The target was redox-active disulfide protein 2 from Streptococcus.

Target sequence: MTSEKKSCRCKGNCCSKSKKQVTIISDHCFKILGTGDAECKALVTNLLEACKALQLLVSIAYVREAETIVLYGNPASPALLLDDELVSSGQVLSVEEIKEIILVNV

Starting minibinder sequence: SPSSASEALQAVKKKMIKKLRKKVSLDIIIDFQLIFFDAQDEPKDPIEVLRAVKAKFEEKKEEADEEDAEDIEIIIEYLDEAIEELEELEN

Structure prediction before any mutation:
Amino acid sequence: MTSEKKSCRCKGNCCSKSKKQVTIISDHCFKILGTGDAECKALVTNLLEACKALQLLVSIAYVREAETIVLYGNPASPALLLDDELVSSGQVLSVEEIKEIILVNV
Amino acid sequence: SPSSASEALQAVKKKMIKKLRKKVSLDIIIDFQLIFFDAQDEPKDPIEVLRAVKAKFEEKKEEADEEDAEDIEIIIEYLDEAIEELEELEN
Repeated sequence: MTSEKKSCRCKGNCCSKSKKQVTIISDHCFKILGTGDAECKALVTNLLEACKALQLLVSIAYVREAETIVLYGNPASPALLLDDELVSSGQVLSVEEIKEIILVNV
Repeated sequence: SPSSASEALQAVKKKMIKKLRKKVSLDIIIDFQLIFFDAQDEPKDPIEVLRAVKAKFEEKKEEADEEDAEDIEIIIEYLDEAIEELEELEN
């Protein structure tokens, strides 16, 4: 089995920017519910790192309004929703955990 | 409540990402989403949030190579459009 990885990996000498962008575009939406504290920030960072590693573009929304959080069941902060379904609450998922959620559900 | 600040910002971001995904690289869009999230960390009105995001991209533009600078300029143009739209709603 042949792998054609790294066909051109110059530091801006012969390939300044890849024209072969393989971005997976998804209509799925993540929501992060929380007050914006350090745990919420860590979750957003890990989510974006997971999406970047998978070359995936999803919509990410940040919800901090208490009345809106109540409509989603007032889960423990930080909470992560995928397509308005709760997938995590009260914890900061790791990049690997989020990648698994994406691979199973997206 | 009539058009909460949070709802307005999420609508602007969603509209921009739909336009940006056709024109700029994924890496730049990921940076945009993170910078946008960080700008909402402080209690600011929507226009102040958009201006903070714009300022961060102006800094990144000065350090970026030519191709990234082109992508960043597109983001800055769309941010200016969004700011103008929100300013019109204030009147």

All structures and binding changes described here were predicted computationally, not measured.

## Mutant 1: Phe37

Changing the binder's phenylalanine 37 to methionine was predicted to impair binding, so the starting design remained the parent sequence. From helix 2, the phenyl ring had rested against target Lys41, Val44 and Tyr62. With methionine, the binder could not be placed reliably on the target. A flexible thioether may have been a poor stand-in for a broad, rigid ring, but there were no trustworthy new contacts to compare.

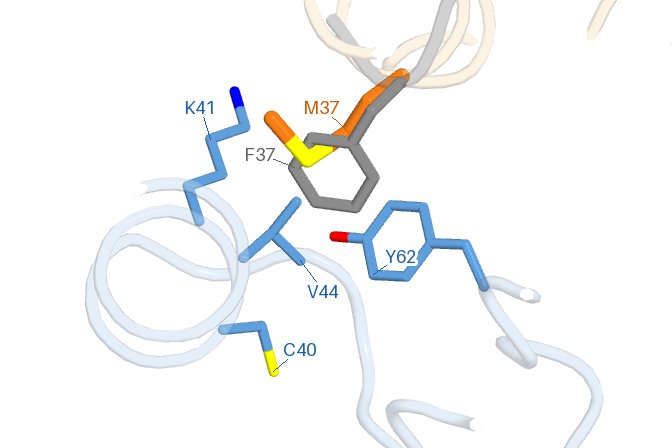
Binder phenylalanine 37 (gray) to methionine (orange), with target Cys40, Lys41, Val44 and Tyr62 in blue. These views use one predicted model apiece and draw its polar contacts as dashes; only those that persist from model to model count as bonds in the text.

## Mutant 2: Gln10

In binder helix 1, glutamine 10 to methionine left predicted affinity about the same and was not kept. Both side chains lay against target Ala61, and binder Gln40 picked up a contact with target Tyr62. Extra hydrophobicity at position 10 apparently offered little.

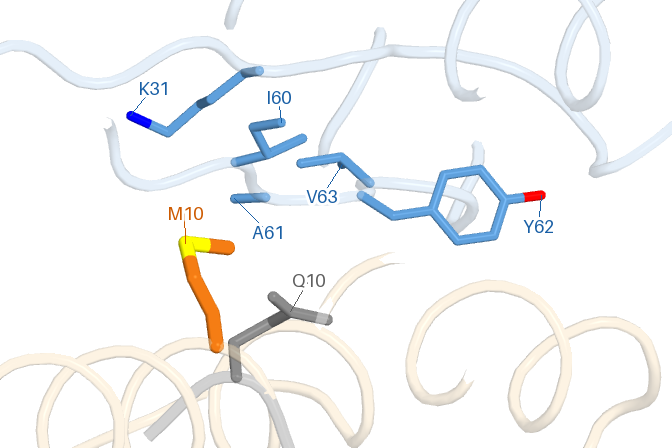
Binder glutamine 10 to methionine, with target Lys31, Ala61 and Tyr62.

## Mutant 3: Lys13

The substitution of binder lysine 13 to tyrosine was expected neither to help nor to hurt, and lysine stayed. Its hydrogen bond from helix 1 to the backbone of target Ile60 gave way to a glancing contact, while binder Asp38 gained a salt bridge to target Lys41. Either the hydrogen bond was dispensable or the new pairing offset its loss.

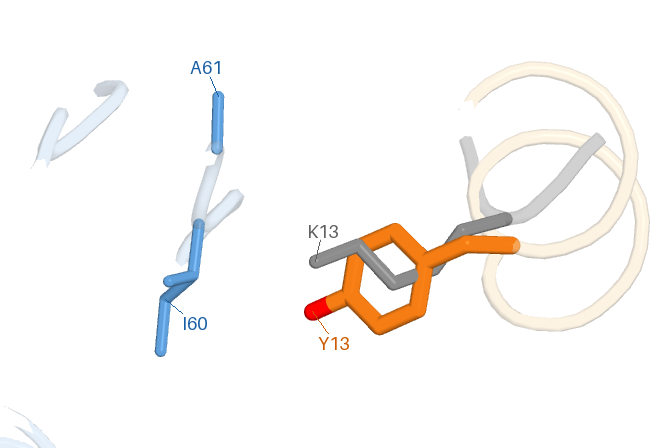
Binder lysine 13 to tyrosine, beside target Ile60 and Ala61.

## Mutant 4: Asp68

Aspartate 68 to serine, in binder helix 4, made no appreciable difference to predicted binding and was set aside. Neither residue held a persistent contact with the target, so the lost charge had no evident partner there.

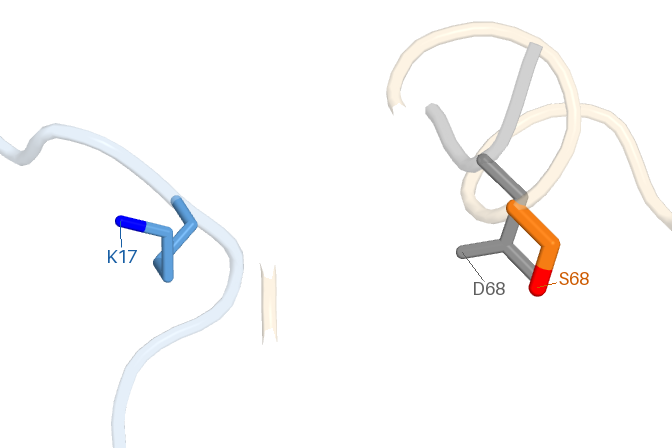
Binder aspartate 68 to serine, with target Lys17.

## Mutant 5: Ile30, Phe37 and Asp38

This mutant combined isoleucine 30 to leucine, phenylalanine 37 to methionine and aspartate 38 to glutamate in binder helix 2. It was level with the parent sequence by the score and was not adopted.

Binder Leu30 kept the contact with target Leu48 and added Lys52, while position 38 remained unengaged. The binder shifted on the target, and its Met37 lay against target Val44, Ile60 and Tyr62, with a backbone hydrogen bond to Arg64. Binder Asp41 gained a salt bridge to that arginine, but binder Gln10 and Gln33 lost their packing against target Ala61 and Leu48, respectively. The altered fit may explain why methionine was tolerated here.

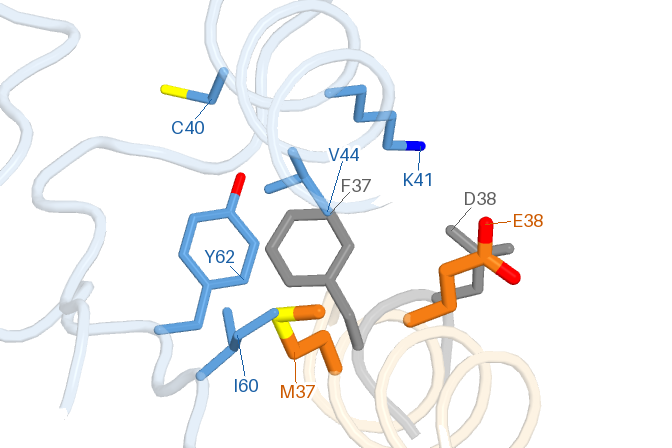
Binder phenylalanine 37 to methionine and aspartate 38 to glutamate, with target Lys41, Val44, Ile60 and Tyr62.

## Mutant 6: Gln10

Changing binder glutamine 10 to glutamate was predicted to improve binding, and this mutant became the parent sequence. Glutamate sat against target Ala61 just as glutamine had, and binder Gln33 lost its hydrogen bond to the backbone of target Val58, so the contacts did not explain the gain. Since methionine had made no difference here, the negative charge may have mattered, perhaps through attraction to target Lys31, although no salt bridge appeared at this stage.

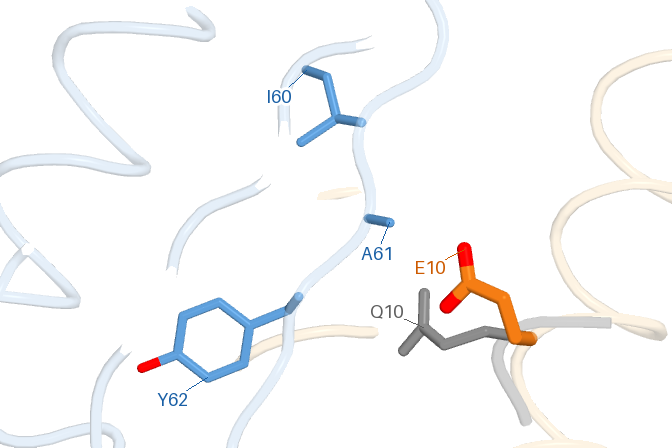
Binder glutamine 10 to glutamate, alongside target Ile60, Ala61 and Tyr62.

## Mutant 7: Lys23, Ile30 and Asp38

A binder carrying lysine 23 to glutamine, isoleucine 30 to leucine and aspartate 38 to glutamate was predicted to bind about as well as the parent sequence, which was retained. Position 30 traded target Leu48 for Cys51 and Lys52, further along the same helix, apparently an even exchange. Binder Asp38 had only grazed target Lys41, and glutamate found no lasting partner. Position 23, in helix 1, had none before or after.

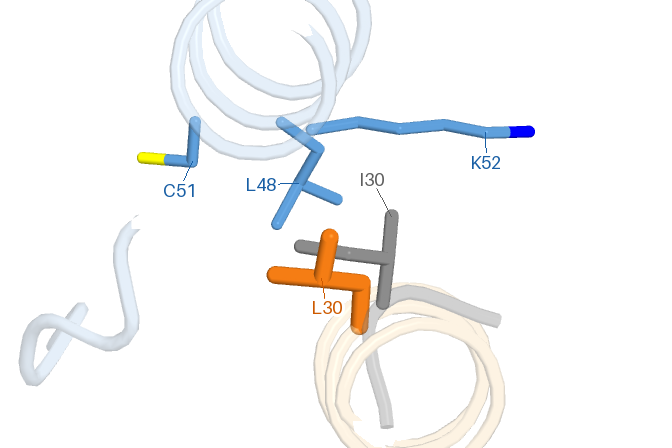
Binder isoleucine 30 to leucine, with target Leu48, Cys51 and Lys52.

## Mutant 8: Phe37

Phenylalanine 37 to methionine was tried alone in the binder that now carried Glu10. Predicted affinity was far lower, and phenylalanine stayed. Methionine still reached target Lys41, Val44 and Tyr62, but the residue lost both its packing and its backbone hydrogen bond with target Arg64. Binder Lys13 also let go of the target Ile60 backbone.

New contacts from binder Ile30 to target Lys52 and from binder Leu34 to target Thr45 did not compensate. The ring probably filled this site and positioned the end of helix 2 in a way that methionine could not without other changes.

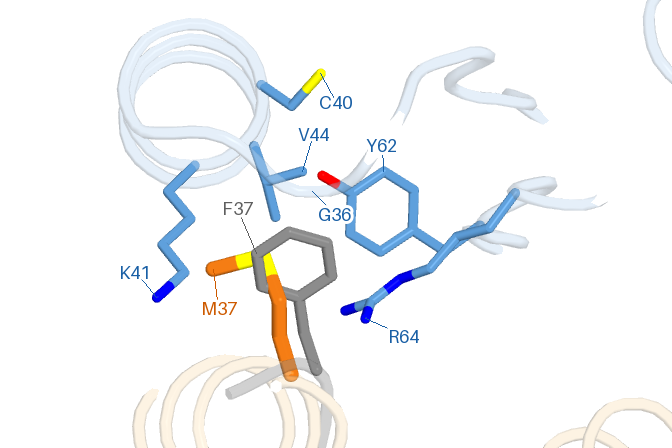
Binder phenylalanine 37 to methionine, among target Lys41, Val44, Tyr62 and Arg64.

## Mutant 9: Glu67

Predicted binding was essentially unaffected by glutamate 67 to methionine in binder helix 4, and the substitution was dropped. Glutamate had leaned against target Lys19, whereas methionine made no consistent contact, suggesting that this peripheral interaction contributed little.

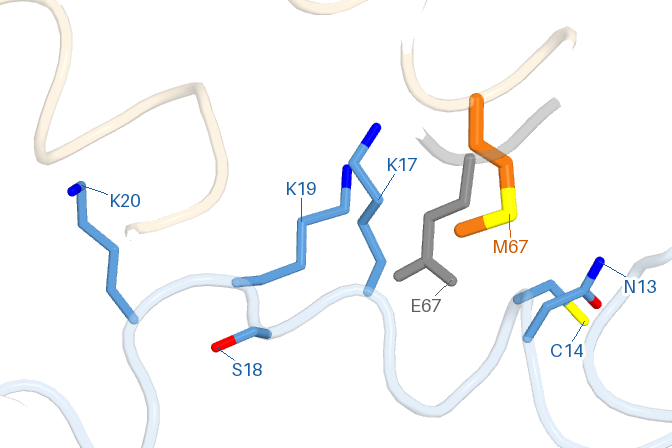
Binder glutamate 67 to methionine, with target Lys17, Ser18, Lys19 and Lys20.

## Mutant 10: Asp41

Aspartate 41 to asparagine, at the end of binder helix 2, was expected to help and was carried forward. In the parent sequence, aspartate had formed a salt bridge with target Arg64. Asparagine instead nestled against target Gly36, hydrogen-bonded to its backbone and to target Tyr62, and used its own backbone to bond with Arg64. Binder Asp38 and Gln40 also gained packing against target Lys41 and Tyr62, respectively.

An amide can donate hydrogen bonds as well as accept them, which a carboxylate cannot. That versatility seems to have suited this site better than the charge did.

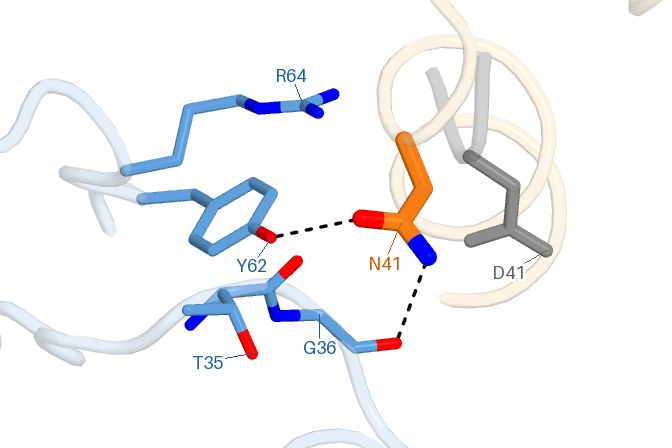
Binder aspartate 41 to asparagine, with target Thr35, Gly36, Tyr62 and Arg64.

## Mutant 11: Ile17, Ile30 and Leu34

With isoleucine 17 to valine, isoleucine 30 to leucine and leucine 34 to lysine, the binder was predicted to bind better, and all three entered the parent sequence. Val17, in helix 1, preserved the contact with target Leu57, while binder position 30 moved from target Leu48 to Lys52. Binder Lys34 lay against target Leu48 as leucine had, presumably through its aliphatic stem.

Nearby, binder Ile29 gained a contact with target Leu57, and binder Gln33 left target Leu48 to pack against Ile60 and hydrogen-bond to its backbone. Binder Asp27 lost its salt bridge to target Lys52, and binder Asp38 its contact with target Lys41. Closer engagement of the target strand may have produced the gain, but no single substitution could be credited.

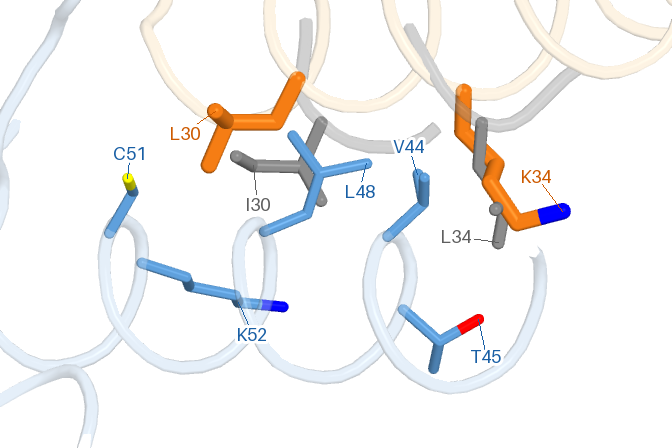
Binder leucine 34 to lysine and isoleucine 30 to leucine, with target Thr45, Leu48 and Lys52.

## Mutant 12: Lys13 and Pro43

Binder lysine 13 to isoleucine was paired with proline 43 to glutamate. The mutant was superior by the score and became the parent sequence. Ile13 gave up the hydrogen bond to the target Ile60 backbone and only brushed Ser59 and Ile60. Position 43, in a binder loop, had no stable target contact in either form.

The new interactions lay elsewhere. Binder Glu10 exchanged its packing and hydrogen bond with target Tyr62 for a salt bridge to Lys31, binder Lys14 met target Cys29, and binder Asp27 regained its salt bridge to target Lys52. Removing Lys13 might have freed the neighbouring Glu10, but that idea was not tested apart from the loop substitution.

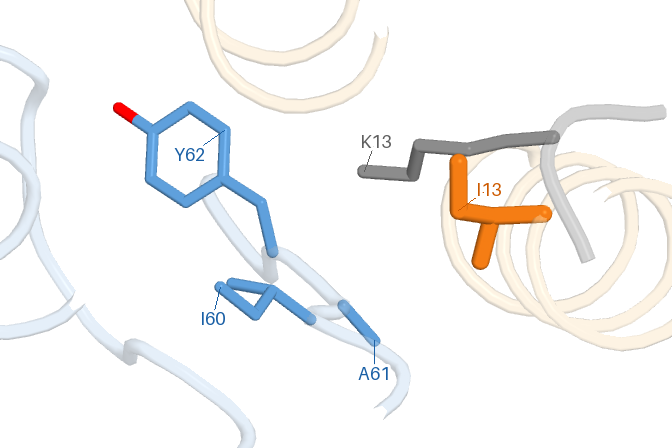
Binder lysine 13 to isoleucine, beside target Ile60, Ala61 and Tyr62.

## Mutant 13: Ser4

Serine 4 to threonine, in the binder's N-terminal loop, was neutral for predicted binding and was not retained. Both residues merely skimmed target Glu65 and Thr68, so the added methyl group appeared to find little to pack against.

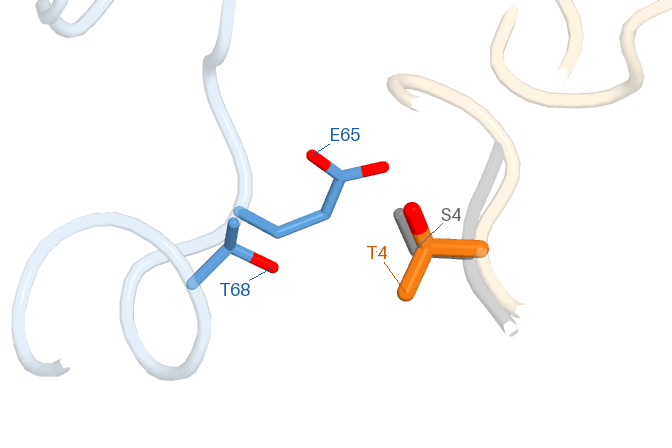
Binder serine 4 to threonine, near target Glu65 and Thr68.

## Mutant 14: Glu70

Reversing a charge in binder helix 4, glutamate 70 to lysine, left predicted affinity much as it was, and glutamate stayed. Neither side chain engaged the target in any sustained way.

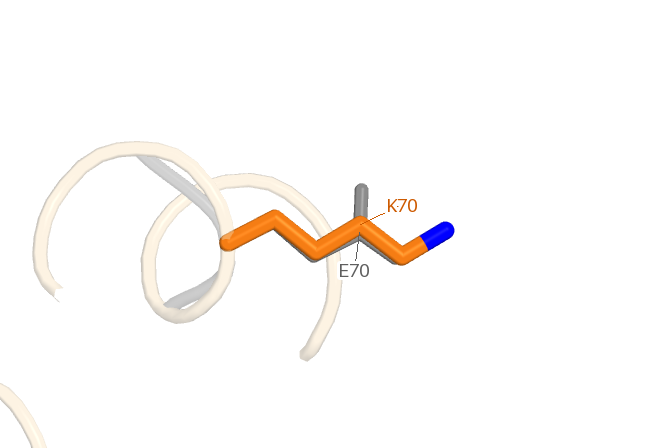
Binder glutamate 70 to lysine, with no target residue near enough to be drawn.

## Mutant 15: Lys44

The binder loop substitution lysine 44 to aspartate was expected to have little effect and was not carried forward. Lysine had lacked a regular partner, whereas aspartate formed a salt bridge with target Arg64, and binder Gln40 added a hydrogen bond to the target Tyr62 backbone. The cost of desolvating these groups and ordering a loop may have cancelled their benefit.

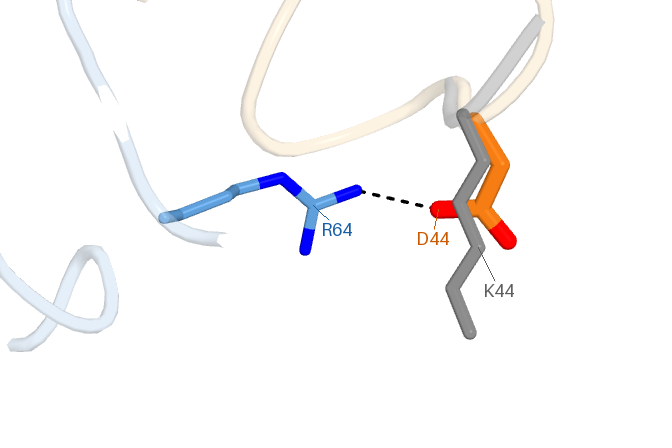
Binder lysine 44 to aspartate, with target Arg64.

## Mutant 16: Ala5

Alanine 5 to isoleucine, at the start of binder helix 1, was comparable to the parent sequence by the score and was not kept. Like alanine, the larger side chain made only marginal contact with target Glu65, an unpromising partner for a hydrocarbon group.

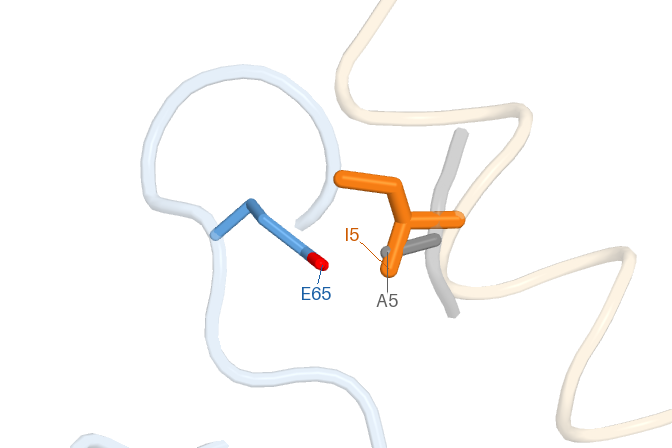
Binder alanine 5 to isoleucine, near target Glu65.

## What the target favored

The best design was mutant 12, which was predicted to bind far better than the starting design and had a confidently modelled interface. It carried glutamine 10 to glutamate, lysine 13 to isoleucine, isoleucine 17 to valine, isoleucine 30 to leucine, leucine 34 to lysine, aspartate 41 to asparagine and proline 43 to glutamate.

Final sequence: SPSSASEALEAVIKKMVKKLRKKVSLDIILDFQKIFFDAQNEEKDPIEVLRAVKAKFEEKKEEADEEDAEDIEIIIEYLDEAIEELEELEN

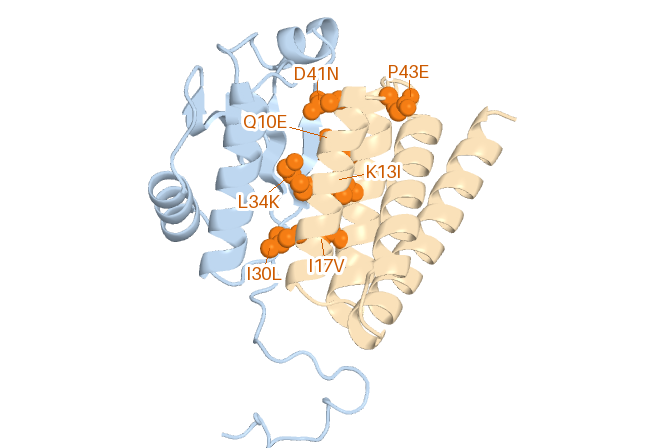
The final complex, with the target in pale blue, the binder in pale orange and the side chains changed from the start as orange spheres.

The predictions favored an interface built on binder helices 1 and 2, with aliphatic surface over the target's leucines. Binder Val17, Arg21, Leu26 and Ile29 covered target Leu57, while binder Leu30 and Lys34 covered target Leu48. The clearest individual preferences in the binder were an aromatic ring at 37, against target Cys40, Lys41, Val44 and Tyr62; a neutral amide at 41, by target Tyr62 and Arg64; and a carboxylate at 10, which ultimately paired with target Lys31.

Polar contacts completed the favored arrangement, though their separate worth was not tested. Binder Gln33 bonded to the target backbone at Val58 and Ile60, and binder Ser6, Arg21 and Asp27 engaged target Glu65, Asp27 and Lys52, respectively. The substitutions at binder positions 13, 17, 30, 34 and 43 were favored only in their groups.

The main change the predictions argued against was replacing binder Phe37 with methionine on its own. Substitutions in helix 4 or near the N-terminus, and an extra salt bridge from loop position 44, brought no predicted advantage.